User: A binder for the toxin CcdB from Alphaproteobacteria has to fit a site made largely of loops, where greasy side chains lie among charged groups and exposed backbone. What chemistry suits such a mixed surface?

The target is: MPKFDVYRLQDGGGLVLDCQADLLSDFGTRFVVPLLSCGEAPKPVARLNPIFTIEGRDYVMLPQLAASIPSSELQLKVTSLRDHDLTVGNALDMLISGF

My starting point is this 94-residue minibinder: SRLREFRALLAVWDAAIDILIRAVEFLVRERRIVSAEVDRRLREAAEFLAEVEEVAREIERRPIGEIEAAVERLERRYDRLVDALDDLIRRYAS

The predicted pose of the binder on its target:
Amino acid sequence: MPKFDVYRLQDGGGLVLDCQADLLSDFGTRFVVPLLSCGEAPKPVARLNPIFTIEGRDYVMLPQLAASIPSSELQLKVTSLRDHDLTVGNALDMLISGF
Amino acid sequence: SRLREFRALLAVWDAAIDILIRAVEFLVRERRIVSAEVDRRLREAAEFLAEVEEVAREIERRPIGEIEAAVERLERRYDRLVDALDDLIRRYAS
């Protein structure tokens, strides 16, 4: 499963970004970060909470709400954020390592 | 559920403000800042985190209306603190 793929979760669960390395695909789970529409998201903190346009709408990445979920829940691919790999990586680094 | 949404907001706010506090504290040490404004904002941020943690501890023991009111007050404080702390970081990081 490719890192940076964006999925829509079933049952109104919203969008998640796959942040797990491609080589770590055998675990049966993926490390994911929610993407919330800007109208629903708390005020973003620079670099920690970057904003991406997906299907014409703006979404905030919230590493603070990262979770490990079963790979079977990642069925409805919407897009990839691979072109934003450095921005995604910087957000995760900020959560883990700080300023 | 409504309580799960509140827990998620509290967690987001806690992590975000903690990160901003650490960034300001790093700049204070590196630039040897002496500023009543910086001290005030750090105190306000610490008080915010203490209240977030208190609400999180009580979220299942208090009436939902009281939790909702506290979360609404915290949201306004969060918005102001993010702006204020970001402004300090921009001013002193140059």

Model: We can compare each variant with the reference, meaning the best design so far. Every structure and effect described here is computed, not measured.

User: The binder's Ile19, in helix 1, rests against the target's Leu48 and Met94. If I19L were built, would it beat the reference at binding?

Model: Probably not; it is predicted to fall short, with no reliable placement on the target. Leucine is just as greasy, so this spot may depend on isoleucine's shape. Ile19 stays.

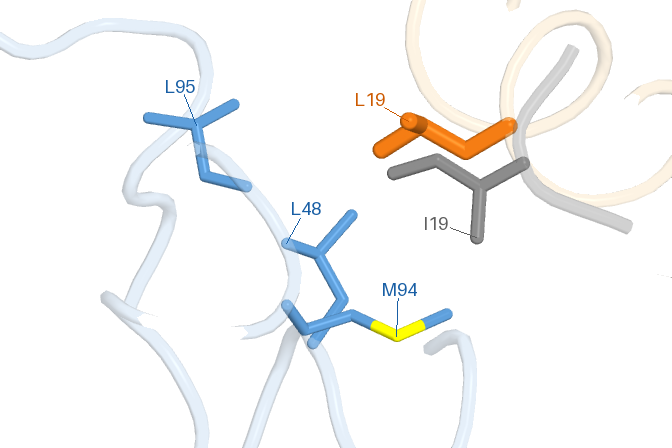
I19L beside target Leu48, Met94 and Leu95, with the old side chain gray, the new one orange and the target's residues blue. These views use one predicted model apiece and draw its polar contacts as dashes; the discussion ignores those that don't recur across predictions.

User: The binder's Ile64, in helix 3, has no lasting contact with the target. What does I64P do to binding?

Model: Nothing notable; predicted binding holds steady. Proline makes no lasting contact either, and although it often disrupts helices, it seems tolerated this far from the site. The reference is unchanged.

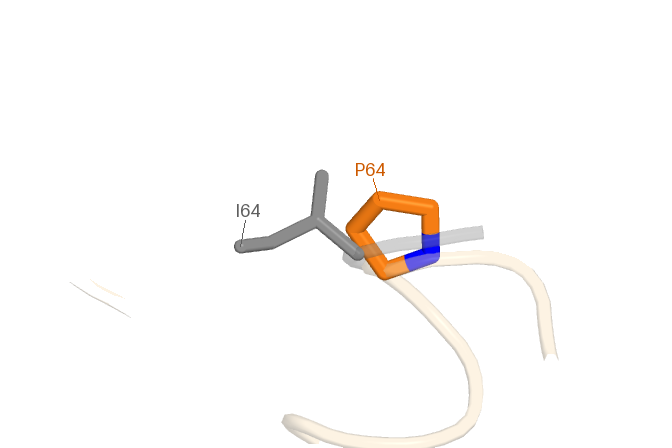
I64P, with no target residue near enough to draw.

User: In binder helix 1, Leu20 touches the target's Val45, while Arg22 has no regular partner. Could L20E with R22A cost the binder some grip?

Model: Yes, the predicted grip loosens, and the pair is dropped. No convincing bound arrangement emerges. Putting a charge against Val45 is a plausible cause, though the two changes cannot be separated.

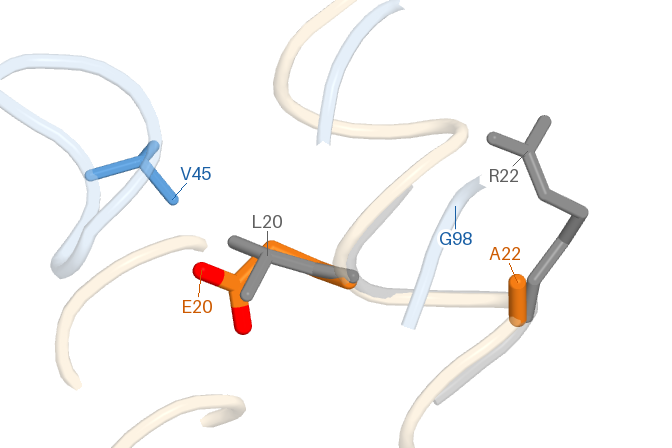
L20E and R22A laid onto the reference's pose, near target Val45 and Gly98.

User: The binder's Ala15 lies against the target's Gln64, and its Asp83, in helix 3, forms a salt bridge with the target's Lys43. Would a variant with A15L and D83V outcompete the reference?

Model: No, it is expected to lose, so the reference stands. Its position on the target is uncertain. Valine cannot form the salt bridge, which may matter, but neither change appears alone.

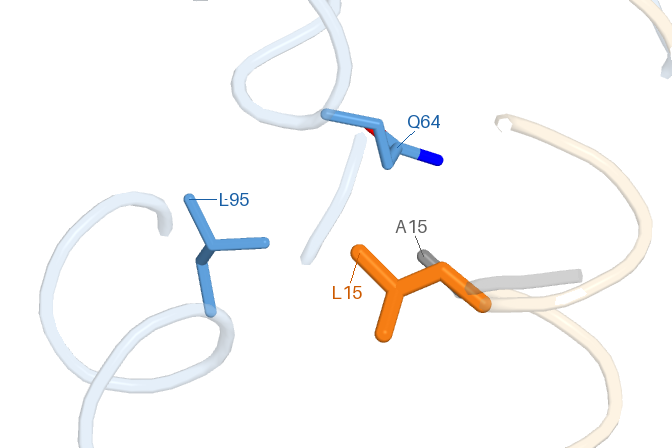
A15L overlaid on the reference's pose, beside target Gln64 and Leu95.

User: Phe26, in binder helix 1, meets the target's Phe99. Would F26M bind more weakly or more strongly?

Model: More strongly, the prediction says, and this becomes the reference. Met26 still meets Phe99. The contacts show no clear cause, though a flexible chain may settle against that ring more easily.

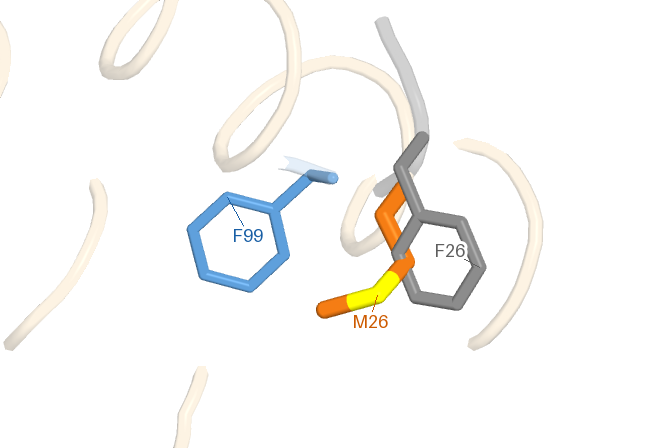
F26M next to target Phe99.

User: Back to the binder's Ala15, against the target's Gln64. True or false: A15Y makes a weaker binder.

Model: False; computed binding barely shifts. Tyr15 touches Gln64 and also reaches the target's Leu95, so a large side chain apparently fits without bringing a net benefit. The reference keeps alanine.

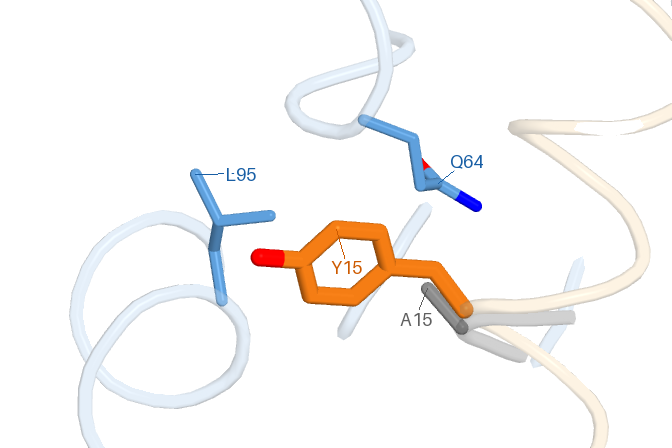
A15Y with target Gln64 and Leu95.

User: Early in binder helix 1, Glu5 has no stable partner and Ala8 touches the target's Leu65. Would a variant carrying E5R and A8E beat the reference?

Model: Most likely yes, by the prediction, and both changes carry forward. Arg5 hydrogen-bonds to the backbone of the target's Glu40, while Glu8 still touches Leu65. Arginine supplies a donor that glutamate lacks and may suit that acidic neighbor, but the gain belongs to the pair.

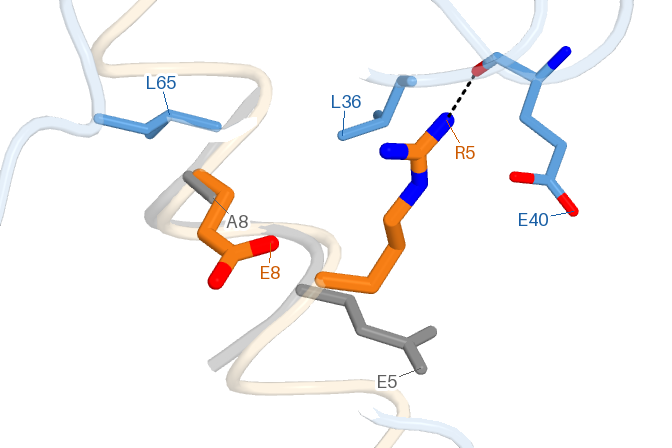
E5R and A8E near target Leu36, Glu40 and Leu65.

User: The binder's Val12, in helix 1, sits among the target's Pro42, Gln64 and Leu65. Its Arg90, in helix 3, makes no consistent contact. What do V12A and R90E do to binding?

Model: They strengthen predicted binding, and both enter the reference. Ala12 retains only Leu65, and Glu90 has no steady partner. Elsewhere, the binder's Trp13 and Tyr78 now meet the target's Pro42, and its Arg5 leans on the target's Glu40. A smaller residue at 12 may let its neighbors settle closer, although the charge reversal at 90 could contribute.

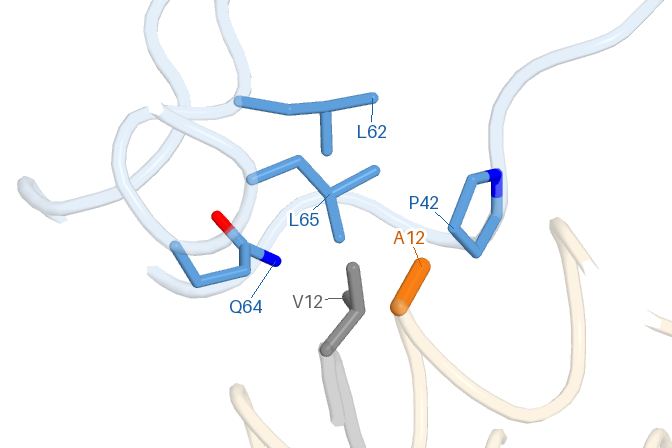
V12A among target Pro42, Leu62, Gln64 and Leu65.

User: Ala16, in binder helix 1, only grazes the target's Val45, Leu48 and Gln64. Could A16H cost some grip?

Model: Yes, the modelled grip loosens sharply, and no dependable pose remains. Those light contacts probably mark a tight space with little room for a polar ring. Ala16 stays.

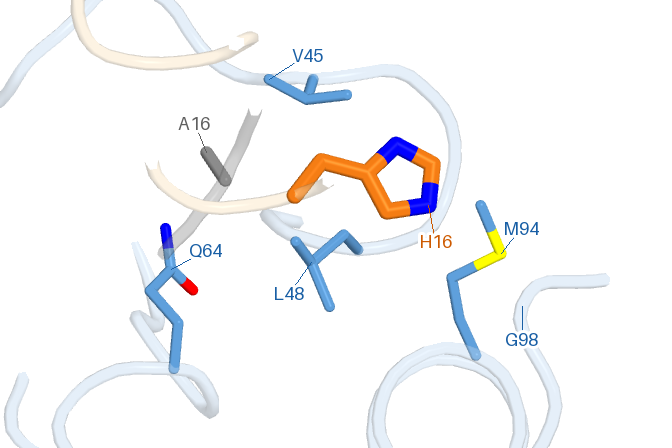
A16H among target Val45, Leu48, Gln64, Met94 and Gly98.

User: The binder's Ala15 still rests on the target's Gln64. Would A15G outcompete the reference?

Model: Yes, it is predicted to, and it takes over as the reference. Gly15 only brushes Gln64, but the backbone of the binder's Ala12 now hydrogen-bonds to that residue. Since tyrosine is tolerated at 15, simple crowding is an incomplete explanation. Perhaps having no side chain at all gives Gln64 access to the helix backbone.

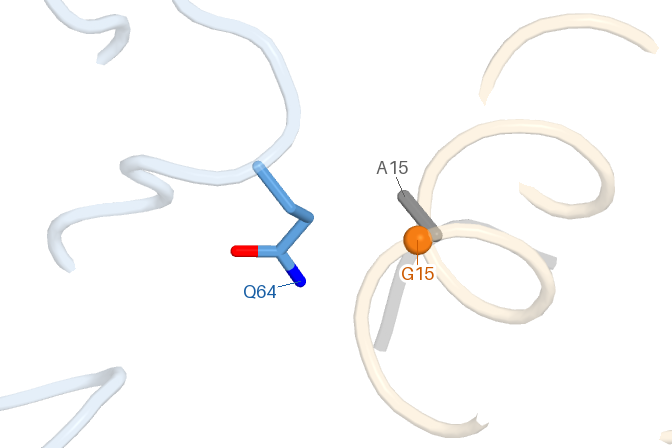
A15G beside target Gln64.

User: In binder helix 1, Trp13 touches the target's Pro42, and Ile19 now contacts the target's Leu48, Met94 and Leu95. Would W13A with I19E bind more weakly or more strongly?

Model: Far more weakly, by the prediction, so neither is kept. The variant cannot be placed with confidence. Removing a broad ring and pushing a charge into a greasy patch could each be costly.

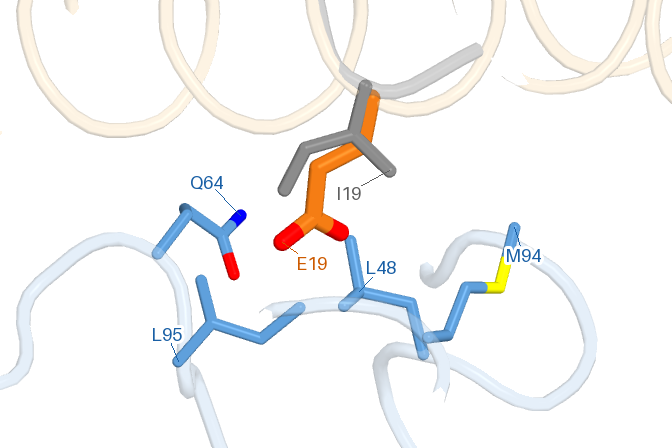
I19E laid onto the reference's pose, near target Leu48, Gln64, Met94 and Leu95.

User: Asp86, in binder helix 3, touches the target's Ala46 and hydrogen-bonds to its backbone. True or false: D86E weakens binding.

Model: False; predicted binding hardly moves. Glu86 keeps the hydrogen bond, though not the packing, which suggests that either length of acid can reach the backbone. The reference retains Asp86.

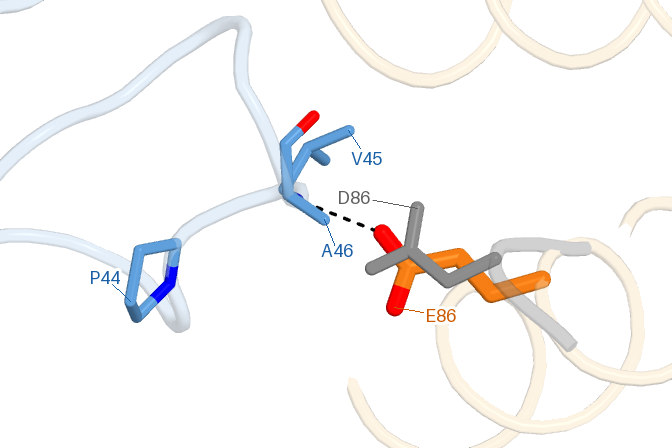
D86E alongside target Pro44, Val45 and Ala46.

User: Ile89, also in binder helix 3, has no persistent target contact. If I89V were built, would it beat the reference?

Model: It is expected to, and it becomes the reference. Val89 lies against the target's Phe99, so the shorter side chain may let that ring nestle against helix 3.

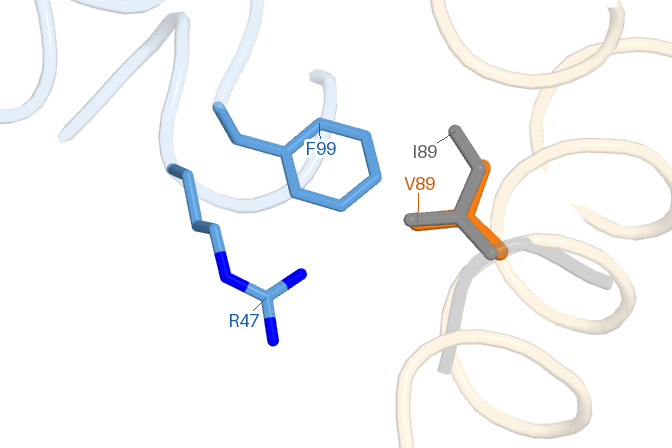
I89V near target Arg47 and Phe99.

User: The binder's Glu8 now touches the target's Leu36, and its Asp86 holds the backbone of the target's Ala46. What do E8F and D86M do to binding?

Model: They greatly weaken predicted binding and are dropped. Phe8 contacts the target's Leu65 instead, while Met86 merely skims the target's Val45 and Ala46, without the hydrogen bond. The binder's Ile19 also loses the target's Met94. Giving up the backbone anchor may unseat the binder, but Phe8 could share the blame.

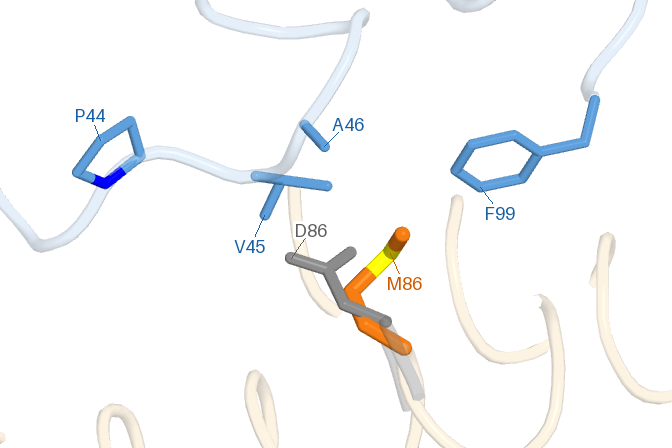
D86M with target Pro44, Val45, Ala46 and Phe99.

User: Tyr78, in binder helix 3, lies against the target's Pro42 and Lys43 and hydrogen-bonds to the Lys43 backbone. Would Y78F outcompete the reference?

Model: No, it is predicted to lose, so Tyr78 stays. Phe78 keeps the packing but lacks the hydrogen bond, and the binder's Leu9 slips off Pro42. The hydroxyl probably helps hold this loop against the binder.

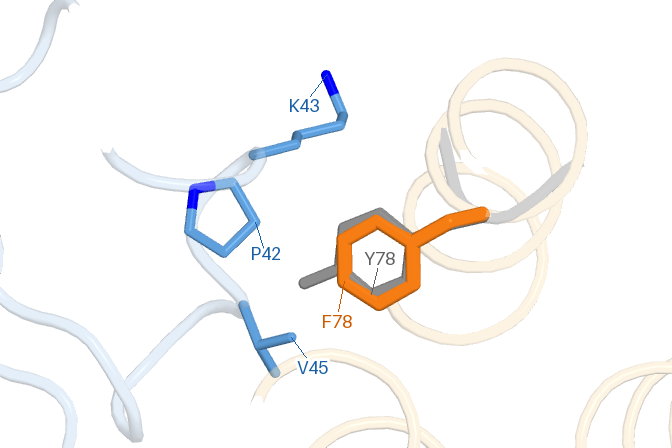
Y78F beside target Pro42, Lys43 and Val45.

User: In binder helix 3, Val82 touches the target's Lys43 and Val45, and Asp86 bonds to the target's Ala46. Would V82F with D86E bind more weakly or more strongly?

Model: Much more weakly, according to the prediction, with no trustworthy pose, so the reference stands. D86E alone is about neutral in a nearly identical design, which points to Phe82, probably too bulky to sit against this loop.

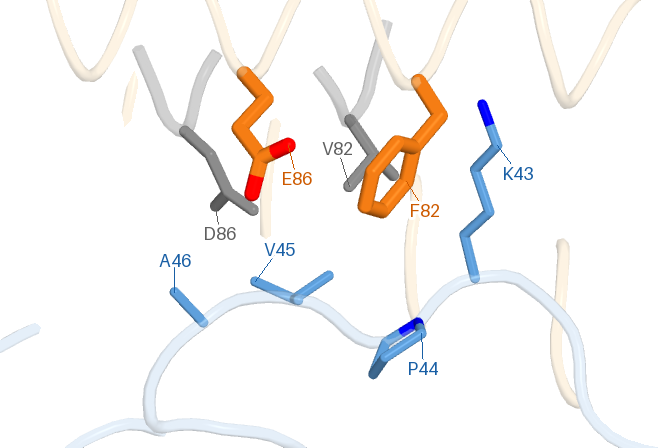
V82F and D86E near target Lys43, Pro44, Val45 and Ala46.

User: Which design comes out best overall?

Model: The one carrying E5R, A8E, V12A, A15G, F26M, I89V and R90E. It is predicted to bind far better than the start, with a confidently modelled interface.

Its sequence is: SRLRRFRELLAAWDGAIDILIRAVEMLVRERRIVSAEVDRRLREAAEFLAEVEEVAREIERRPIGEIEAAVERLERRYDRLVDALDDLVERYAS

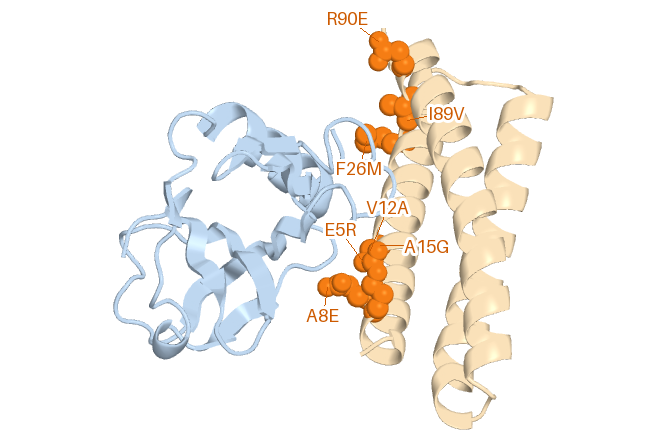
The whole final complex, with the target pale blue, the binder pale orange and the side chains that differ from the start as orange spheres.

User: So what does this target want from a binder?

Model: The predictions favor well-fitted greasy side chains on its hydrophobic patches. The binder's Ile19 covers the target's Leu48, Met94 and Leu95, and its Leu20 and Val82 meet the target's Val45. Binder Leu9 and Trp13 rest on target Pro42, while binder Ala23, Met26, Leu27, Val89 and Ala93 gather around target Phe99.

They also favor polar groups that reach the loop backbone: the binder's Arg5 for the target's Glu40, the Tyr78 hydroxyl for the target's Lys43, and an acid at 86 for the target's Ala46. The binder's Asp83 adds a salt bridge to Lys43. Near the target's Gln64, small binder residues do best, with alanine at 12 and 16 and glycine at 15.

They argue against bulk at binder positions 16 and 82, swapping Ile19 even for leucine, and removing the Tyr78 hydroxyl. Charges at 19 or 20 and loss of the acids at 83 or 86 also look unfavorable, though that evidence, like the case for Arg5 and Ala12, comes only from paired changes.